Scientist: A leucine on one helix of the target, an Erwinia protein containing a pesticin C-terminal domain, sits among several side chains of this 70-residue minibinder.

Target: MLEPKEGLLTFRAEGNNFRGSRYYSRKIHWPGNSPACGKNASGVTIGRGFDLGGRSEKEALSYLILAGIPTEKAIKISAGSKLTHCRADEFVKVNKDSIGEITESQQLRLFENVYRNYLYDAIRFYNKYKNSGSESWNKLDKKVKDVFVDMKYQGVLSKNMVKFFEKNNRFDVIYLIENDKYLMSYESSRGRLGYLKDKS

Starting binder: SEAEELRITKKNLQDAIKAGIPLETAVRIAGRKIVEKFAEDKEFQEFLKKNGKTLEELNEAIEIARKRSQ

In silico complex, binder last:
Amino acid sequence: MLEPKEGLLTFRAEGNNFRGSRYYSRKIHWPGNSPACGKNASGVTIGRGFDLGGRSEKEALSYLILAGIPTEKAIKISAGSKLTHCRADEFVKVNKDSIGEITESQQLRLFENVYRNYLYDAIRFYNKYKNSGSESWNKLDKKVKDVFVDMKYQGVLSKNMVKFFEKNNRFDVIYLIENDKYLMSYESSRGRLGYLKDKS
Amino acid sequence: SEAEELRITKKNLQDAIKAGIPLETAVRIAGRKIVEKFAEDKEFQEFLKKNGKTLEELNEAIEIARKRSQ
């Protein structure tokens, strides 16, 4: 199985390789519960968390082609752009089989390109909201950085959380997660605490 | 290998340009630092010319991507 050199925490948390799963990441999927589709704002998703719901068709197409997905297939996938809730669920049900799979290499490159952009956004976000005397991004512990980027990738990172990362102490990040009900609600799928507590 | 990754990235970038993806978007997504290497590649420069693009347009797209990463 192909894995990225960077962002493995996020890669493993987003999607899975179980072919029978409705969340199988090499086909389009919708992460919500179909009977409750009106309550879930998720979009059509492919790969490791590449959610089309908030992307224009042109932006989605750009990422897919640059991942090495053939243009015809990329066009079919990107037609799901801007769809959320029940419309995204329906798009997946109607189109999953006809679109088919992306390759492991395509999934990996899609993730690498997406993650790189989230990494740059995360660095700018950190620098914008950290205290001026706090540790520079490059000097932060790798696991502290990885969790920061994972929260940015997931879309749960707020400016008020930056103070828990800027002192470069894994305990501060663990404290944030353990004392935030929303972050904890995702912990079983994200695995952030175990990653931070692992001494490697 | 690094050489294989560069070859794949170059091919994907070329496919995106042929598909009409704006240079600014393609450079941002593919990664500025990798694309900088292609800017000095004669084969890639010829590819740009054949597809109605210029090296100056590519370098402008690279500079825009550089500023956004700051």
């Amino acid at each position: 199985m192909l894995e990225p050199k960077e962002g493995l925490l996020t890669f493993r948390a987003e999607g899975n390789n179980f072919r029978g799963s409705r969340y199988y990441s090499r086909k389009i999927h919708w992460p919500g519960n179909s009977p409750a589709c009106g309550k879930n704002a998720s979009g059509v998703t492919i790969g490791r968390g590449f959610d089309l719901g908030g992307r224009s068709e042109k932006e989605a197409l750009s990422y897919l082609i640059l991942a090495g997905i053939p243009t015809e297939k990329a066009i079919k996938i990107s037609a799901g752009s801007k769809l959320t809730h029940c419309r995204a669920d329906e798009f997946v049900k109607v189109n999953k089989d006809s679109i088919g799979e992306i390759t492991e290499s395509q999934q990996l490159r899609l993730f690498e390109n997406v993650y790189r952009n989230y990494l740059y956004d995360a660095i700018r976000f950190y620098n914008k909201y950290k205290n001026s005397g706090s540790e520079s991004w490059n000097k932060l512990d790798k696991k502290v950085k990885d969790v920061f980027v994972d929260m940015k990738y997931q879309g749960v990172l707020s400016k008020n959380m930056v103070k828990f990362f800027e002192k470069n102490n894994r305990f501060d990040v663990i404290y944030l997660i353990e004392n935030d009900k929303y972050l904890m609600s995702y912990e079983s799928s994200r695995g952030r605490l175990g990653y931070l507590k692992d001494k490697s | 290998s690094e050489a294989e990754e560069l070859r794949i990235t170059k091919k994907n970038l070329q496919d995106a340009i042929k598909a009409g993806i704006p240079l600014e978007t393609a450079v941002r997504i593919a990664g500025r630092k990798i694309v900088e290497k292609f800017a000095e590649d004669k084969e890639f420069q010829e590819f740009l010319k054949k597809n109605g693009k210029t090296l100056e347009e590519l370098n402008e797209a690279i500079e825009i991507a550089r500023k956004r990463s700051q």

Colleague: That is target Leu66, touched by binder Asn12, Leu13 and Ala16 in helix 1 and Ile29 in helix 2. All the structures and binding effects we discuss are computed, not measured.

Scientist: Imagine the binder with threonine 25 to asparagine in helix 2 and isoleucine 64 to lysine in helix 5. Thr25 grazes target Ser62, while Ile64 has no lasting contact. How does affinity compare?

Colleague: Predicted affinity is higher, making this mutant the current lead. Asn25 hydrogen-bonds to Ser62, and binder Ile21 and Pro22 meet target Ile65 and Lys58, though binder Glu5 loses its salt bridge to target Lys5. The new bond may help, but neither mutation is isolated.

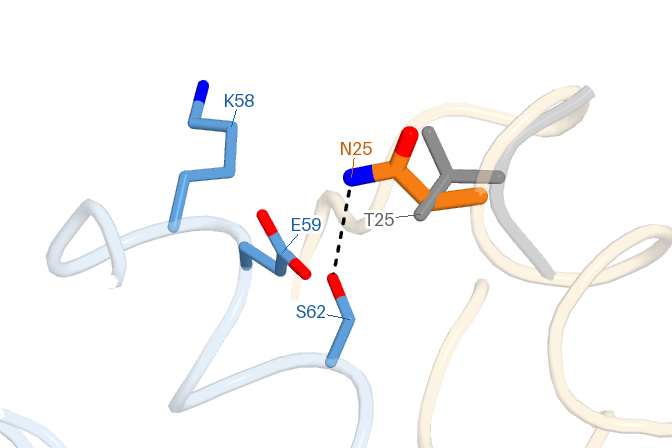
Threonine 25 to asparagine near target Lys58, Glu59 and Ser62, with the old side chain gray, the new orange and target residues blue. These views use one predicted model apiece and draw its polar contacts as dashes; a bond that most other predictions lack is treated as absent in the text.

Scientist: Asn25 now bonds to target Ser62, and the backbone of Ala30, also in helix 2, to target Arg116. Is a mutant with asparagine 25 to aspartate and alanine 30 to threonine stronger?

Colleague: No, it is predicted to be weaker. Thr30 keeps the backbone bond, but Asp25 loses the Ser62 bond and binder Leu13 leaves target Leu66. Either loss could contribute.

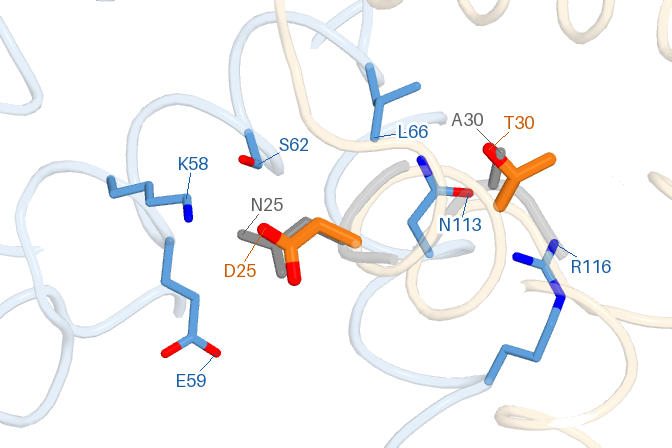
Asparagine 25 to aspartate and alanine 30 to threonine, near target Ser62, Leu66 and Arg116.

Scientist: In helix 1, Glu5 brushes target Arg109, while Asn12 rests against target Leu66 and bonds to its backbone. What do glutamate 5 to phenylalanine and asparagine 12 to tyrosine do?

Colleague: They greatly weaken predicted binding, leaving no reliable binding arrangement. Tyrosine may be too large to reproduce asparagine's bond, although Phe5 could also be responsible.

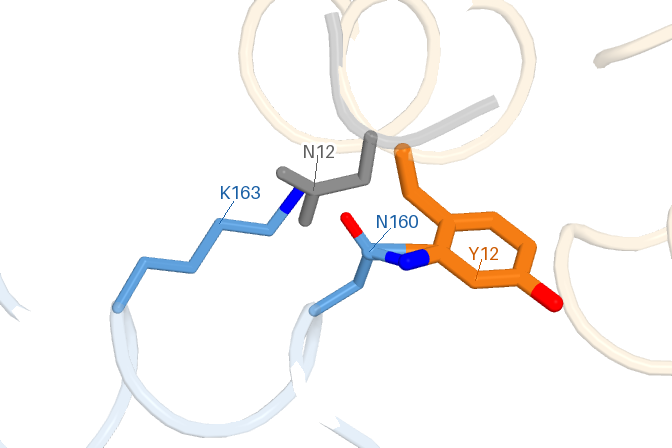
Asparagine 12 to tyrosine, binders superimposed, with target Asn160 and Lys163.

Scientist: Again, Glu5 skims target Arg109 and Ala30's backbone bonds to target Arg116. How would the binder fare with glutamate 5 to leucine and alanine 30 to arginine?

Colleague: Likely far worse, and its modelled placement is uncertain. A long, positive side chain beside Arg116 might bring crowding and repulsion, but I can't separate the two mutations.

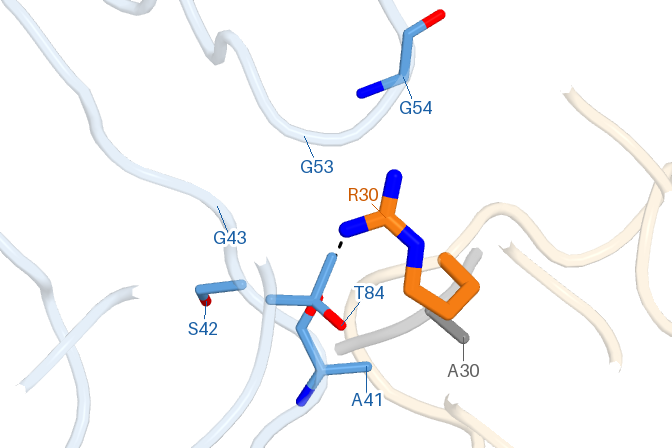
Alanine 30 to arginine, binders superimposed, with target Ala41, Ser42 and Thr84.

Scientist: In helix 1, Ile8 lies against target Arg109, and Ala19 just reaches target Ile65 and Thr71. After isoleucine 8 to arginine and alanine 19 to isoleucine, is binding more or less avid?

Colleague: Less avid, the prediction suggests. Arg8 bonds to target Ser105, Ile19 meets target Leu61 and Ile65, and binder Ser69 reaches target Tyr120. However, binder Ile21 loses Leu61 and binder Asn25 its bond to target Ser62, so the new contacts may displace better ones.

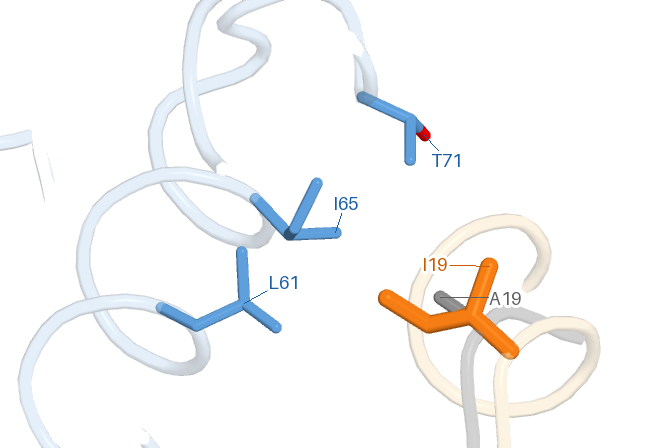
Alanine 19 to isoleucine, with target Leu61, Ile65 and Thr71.

Scientist: Suppose the current lead acquires aspartate 15 to proline and arginine 68 to leucine. Asp15, in helix 1, grazes target Ile65. Arg68, in helix 5, forms a salt bridge with target Asp121 near target Arg124. Which way does binding move?

Colleague: Probably nowhere, by the prediction, so the lead stands. Pro15 settles against Ile65, Leu68 makes no lasting contact, and binder Arg28 bonds to target Tyr63. Relief from Arg124's like charge may offset the lost bridge.

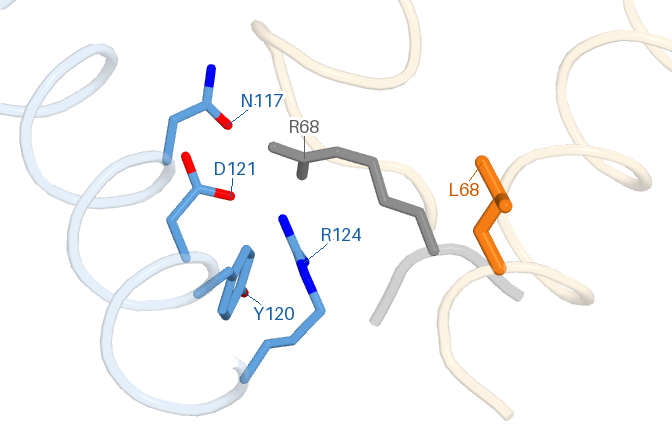
Arginine 68 to leucine, with target Tyr120, Asp121 and Arg124.

Scientist: Picture arginine 28 to leucine with alanine 30 to glutamate. These helix 2 residues bond through their backbones to target Asn117 and Arg116, respectively. How does affinity compare?

Colleague: Computed affinity is lower. The binder sits differently, with Glu30 touching and hydrogen-bonding to target Tyr120 and Leu28 lacking a steady partner. That shift apparently fails to repay the lost backbone bonds.

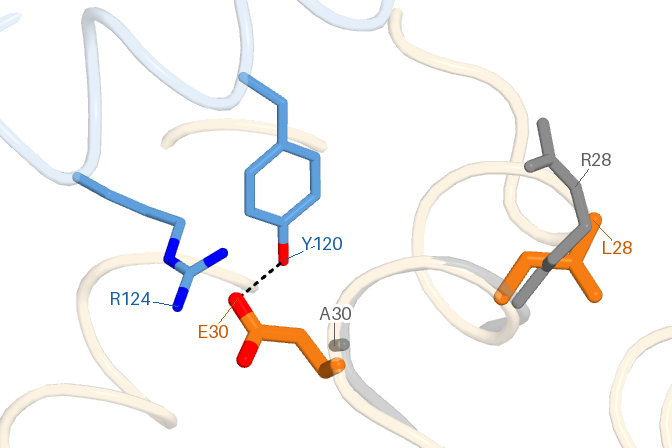
Alanine 30 to glutamate and arginine 28 to leucine, binders superimposed, with target Tyr120 and Arg124.

Scientist: Is the binder stronger with alanine 30 to tryptophan and arginine 68 to aspartate? Ala30 has its backbone bond to target Arg116, and Arg68 pairs with target Asp121.

Colleague: No, it is predicted to be much weaker, with no trustworthy placement. Tryptophan may not fit, and aspartate could repel Asp121.

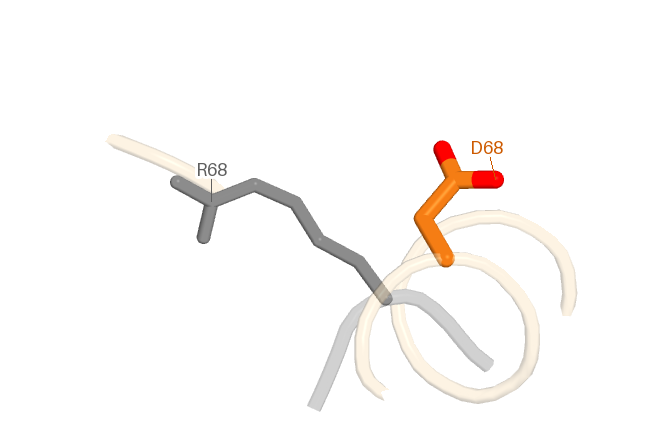
Arginine 68 to aspartate, binders superimposed, with no target residue near enough to draw.

Scientist: Asn12 bonds to the backbone of target Leu66, and Ala30 to target Arg116. What do asparagine 12 to glutamine and alanine 30 to tyrosine do?

Colleague: They sharply weaken modelled binding, and the new contacts are unreliable. Glutamine keeps the amide, but its extra carbon might misplace it. Alternatively, tyrosine's bulk alone could explain the drop.

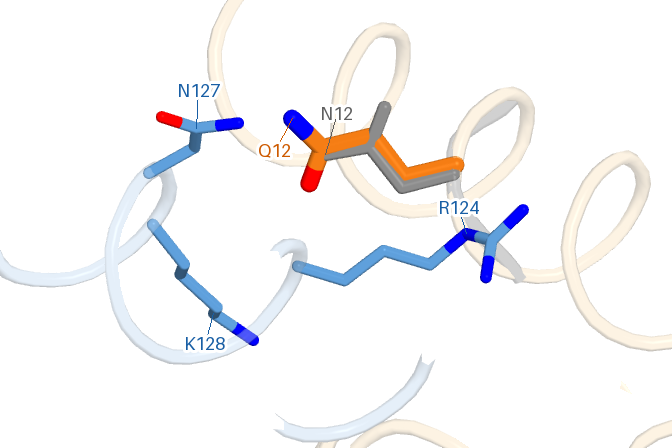
Asparagine 12 to glutamine, binders superimposed, with target Arg124, Asn127 and Lys128.

Scientist: Ser69, in helix 5, has no consistent target partner. How would the binder fare with serine 69 to glutamate?

Colleague: Better, by the prediction, and this becomes the current lead. Glu69 lies against target Tyr120, and binder Arg28 gains a bond to target Tyr63. The longer side chain probably reaches the ring more easily, and its charge may suit nearby target Arg124.

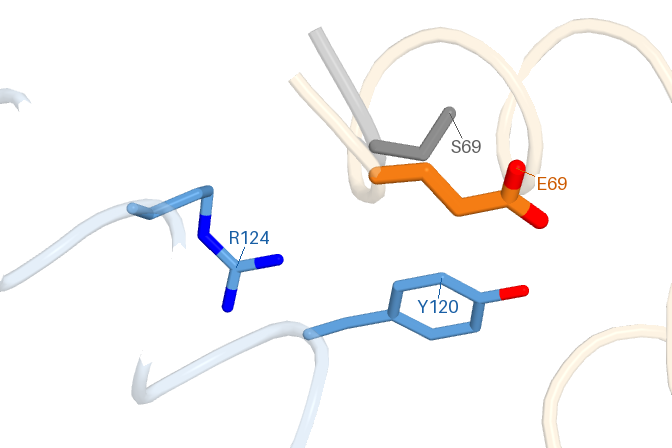
Serine 69 to glutamate, with target Tyr120 and Arg124.

Scientist: Ala16 nestles against target Ile65 and Leu66, and Ala30 still bonds to target Arg116. After alanine 16 to tryptophan and alanine 30 to isoleucine, is binding more or less avid?

Colleague: Far less avid, as computed, with no dependable arrangement. Both mutations add bulk where the helices approach the target, so either might hold the surfaces apart.

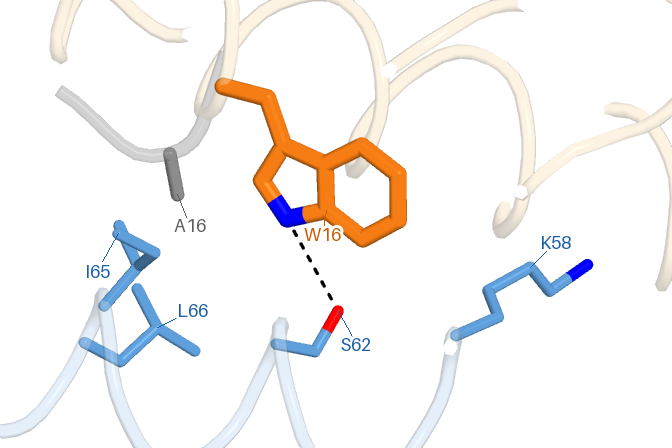
Alanine 16 to tryptophan, with target Ser62, Ile65 and Leu66.

Scientist: In helix 2, Ala26 skims target Leu66, while Arg28 bonds to target Tyr63 and Asn117. With alanine 26 to isoleucine and arginine 28 to phenylalanine, which way would binding move?

Colleague: It is expected to stay flat, so neither is kept. Ile26 presses against Leu66, while Phe28 retains only the backbone bond to Asn117. The added nonpolar contact may balance the lost bonds and reduced packing at binder Leu13, Ala16 and Ile21.

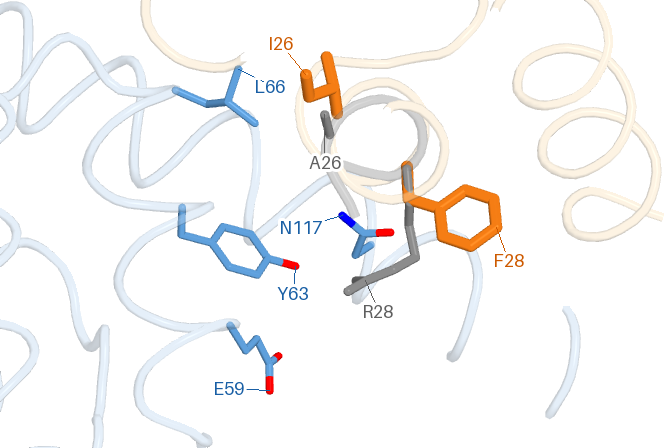
Arginine 28 to phenylalanine and alanine 26 to isoleucine, with target Tyr63, Leu66 and Asn117.

Scientist: Imagine isoleucine 21 to tyrosine and arginine 28 to methionine. Ile21, in a loop, touches target Leu61, Ser62 and Ile65, and Arg28 has those same bonds. How does affinity compare?

Colleague: Predicted affinity is much lower, and the binder's position is unclear. Since phenylalanine at 28 is tolerated in another pairing, I suspect tyrosine fits poorly against that patch, though this remains an inference.

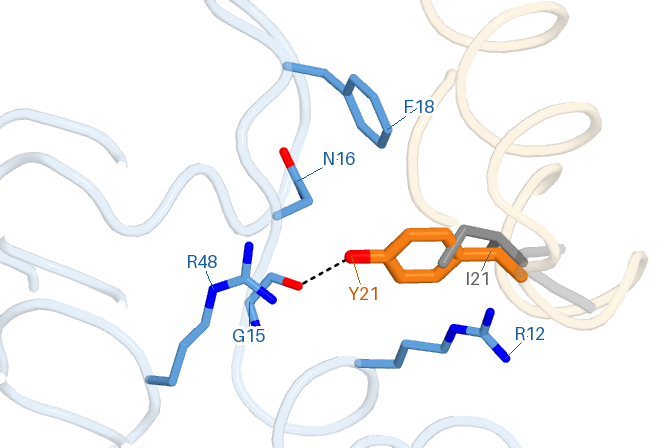
Isoleucine 21 to tyrosine, binders superimposed, with target Arg12, Asn16 and Phe18.

Scientist: Arg28 bonds to target Tyr63 and Asn117, and Glu69 leans on target Tyr120. Do arginine 28 to glutamate and glutamate 69 to lysine make a stronger binder?

Colleague: No, a weaker one is predicted. Lys69 still touches Tyr120 and adds a hydrogen bond, but Glu28 only grazes Asn117. The lost bonds, or positive charge near target Arg124, could be the cost.

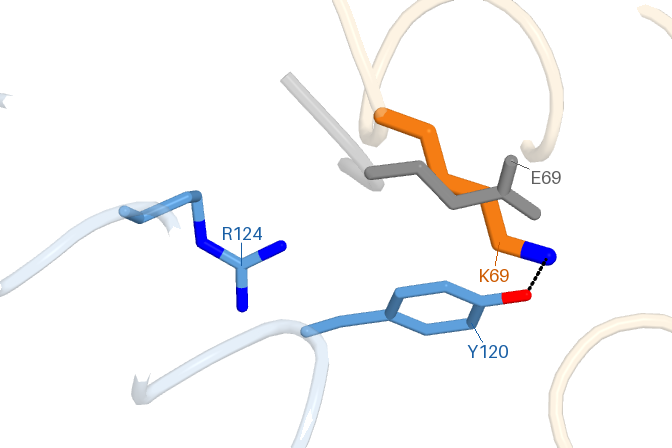
Glutamate 69 to lysine, with target Tyr120 and Arg124.

Scientist: What does alanine 16 to serine do on its own? That methyl group sits against target Ile65 and Leu66.

Colleague: It severely weakens predicted binding, leaving no credible placement. Serine adds just a hydroxyl, but burying one against nonpolar side chains probably sacrifices its bonds to water without replacing them.

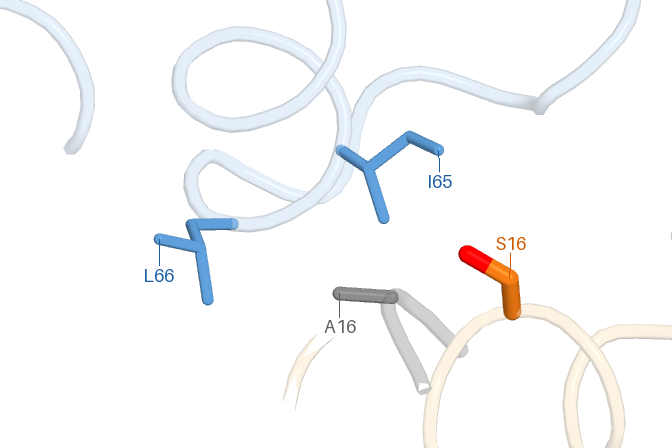
Alanine 16 to serine, with target Ile65 and Leu66.

Scientist: Ile29 contacts target Ser62, Tyr63, Leu66 and Asn113, and its backbone bonds to target Arg116. How would isoleucine 29 to threonine fare?

Colleague: It is modelled on par with the current lead, which stays. Thr29 keeps all those partners except Asn113 and hydrogen-bonds to Ser62. This hydroxyl finds a partner, perhaps compensating for packing lost elsewhere.

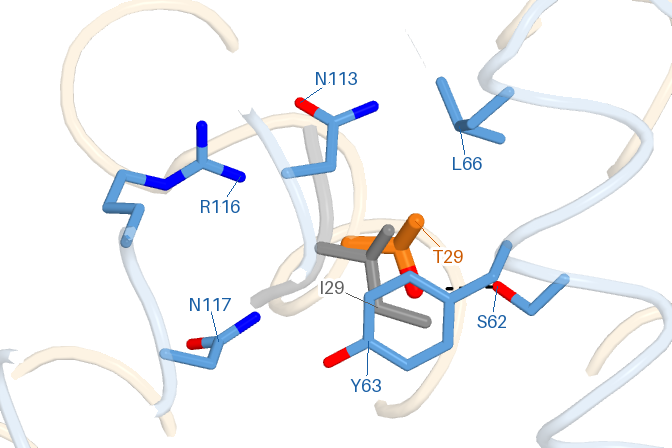
Isoleucine 29 to threonine, with target Ser62, Tyr63, Leu66 and Asn113.

Scientist: Leu13 touches target Leu66, while Phe38, in helix 3, has no regular target contact. After leucine 13 to methionine and phenylalanine 38 to leucine, is binding more or less avid?

Colleague: More avid, by the prediction, so this becomes the current lead. Met13 still touches Leu66, Leu38 gains no partner, and binder Ala16 and Ile21 lose target Ile65. The contacts don't explain the improvement.

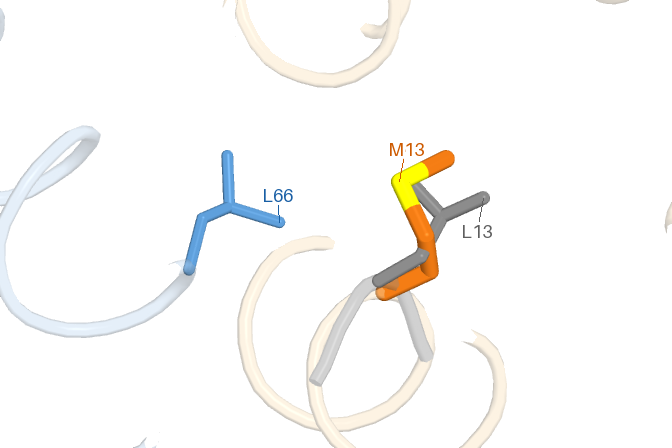
Leucine 13 to methionine, with target Leu66.

Scientist: Ile21 now rests on target Leu61 and Ser62, and Ala30 brushes target Leu66, Asn113 and Arg116. With isoleucine 21 to alanine and alanine 30 to glutamine, where does binding go?

Colleague: Downward, as computed. Gln30 bonds to Leu66's backbone and, through its own, to Arg116. But Ala21 scarcely reaches Ser62, and binder Arg28 loses its bond to target Tyr63. Those losses may outweigh the gains.

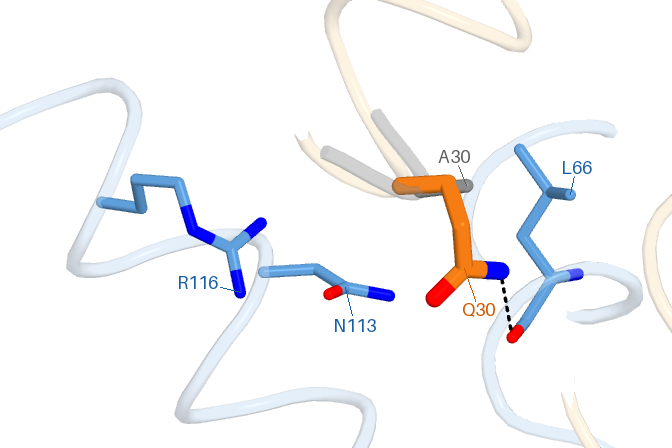
Alanine 30 to glutamine, with target Leu66, Asn113 and Arg116.

Scientist: Which design is best overall?

Colleague: The one combining threonine 25 to asparagine, isoleucine 64 to lysine, serine 69 to glutamate, leucine 13 to methionine and phenylalanine 38 to leucine. It is predicted to bind far better than the start, with a confidently modelled interface.

Its sequence: SEAEELRITKKNMQDAIKAGIPLENAVRIAGRKIVEKLAEDKEFQEFLKKNGKTLEELNEAIEKARKREQ

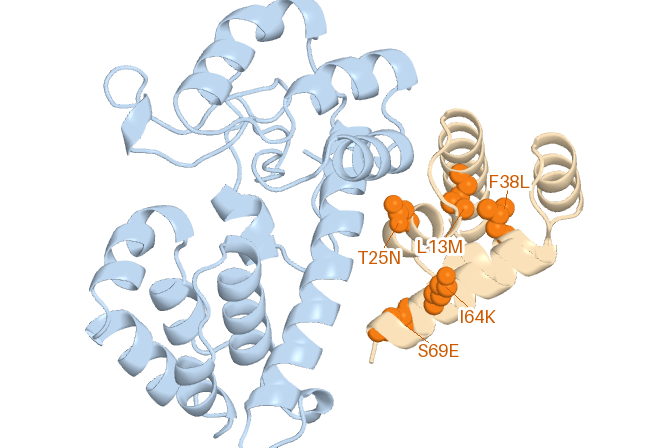
The whole final complex, target pale blue and binder pale orange, with side chains that differ from the start as orange spheres.

Scientist: So what does this target want from a binder?

Colleague: The predictions favor close nonpolar packing around target Leu66 from binder Met13, Ala16 and Ile29, with Asn12 bonding to that leucine's backbone. Threonine is tolerated at 29. In the loop, they favor a medium-sized hydrophobic residue, Ile21, against target Leu61 and Ser62.

Around that center, binder Glu5 and Ile8 engage target Arg109, binder Arg28 bonds to target Tyr63 and Asn117, and binder Glu69 reaches target Tyr120. Glu69 is the only gain traced to a single mutation, while Asn25 and Met13 are each favored as part of a pair.

The clearest thing to avoid is serine at binder position 16. With less certainty, since the mutations come in pairs, the predictions disfavor enlarging Asn12 or Ala16, resizing Ile21, and reversing the charges at 28 and 69. Every mutant that replaces Ala30 also fares worse, so they favor keeping that position small.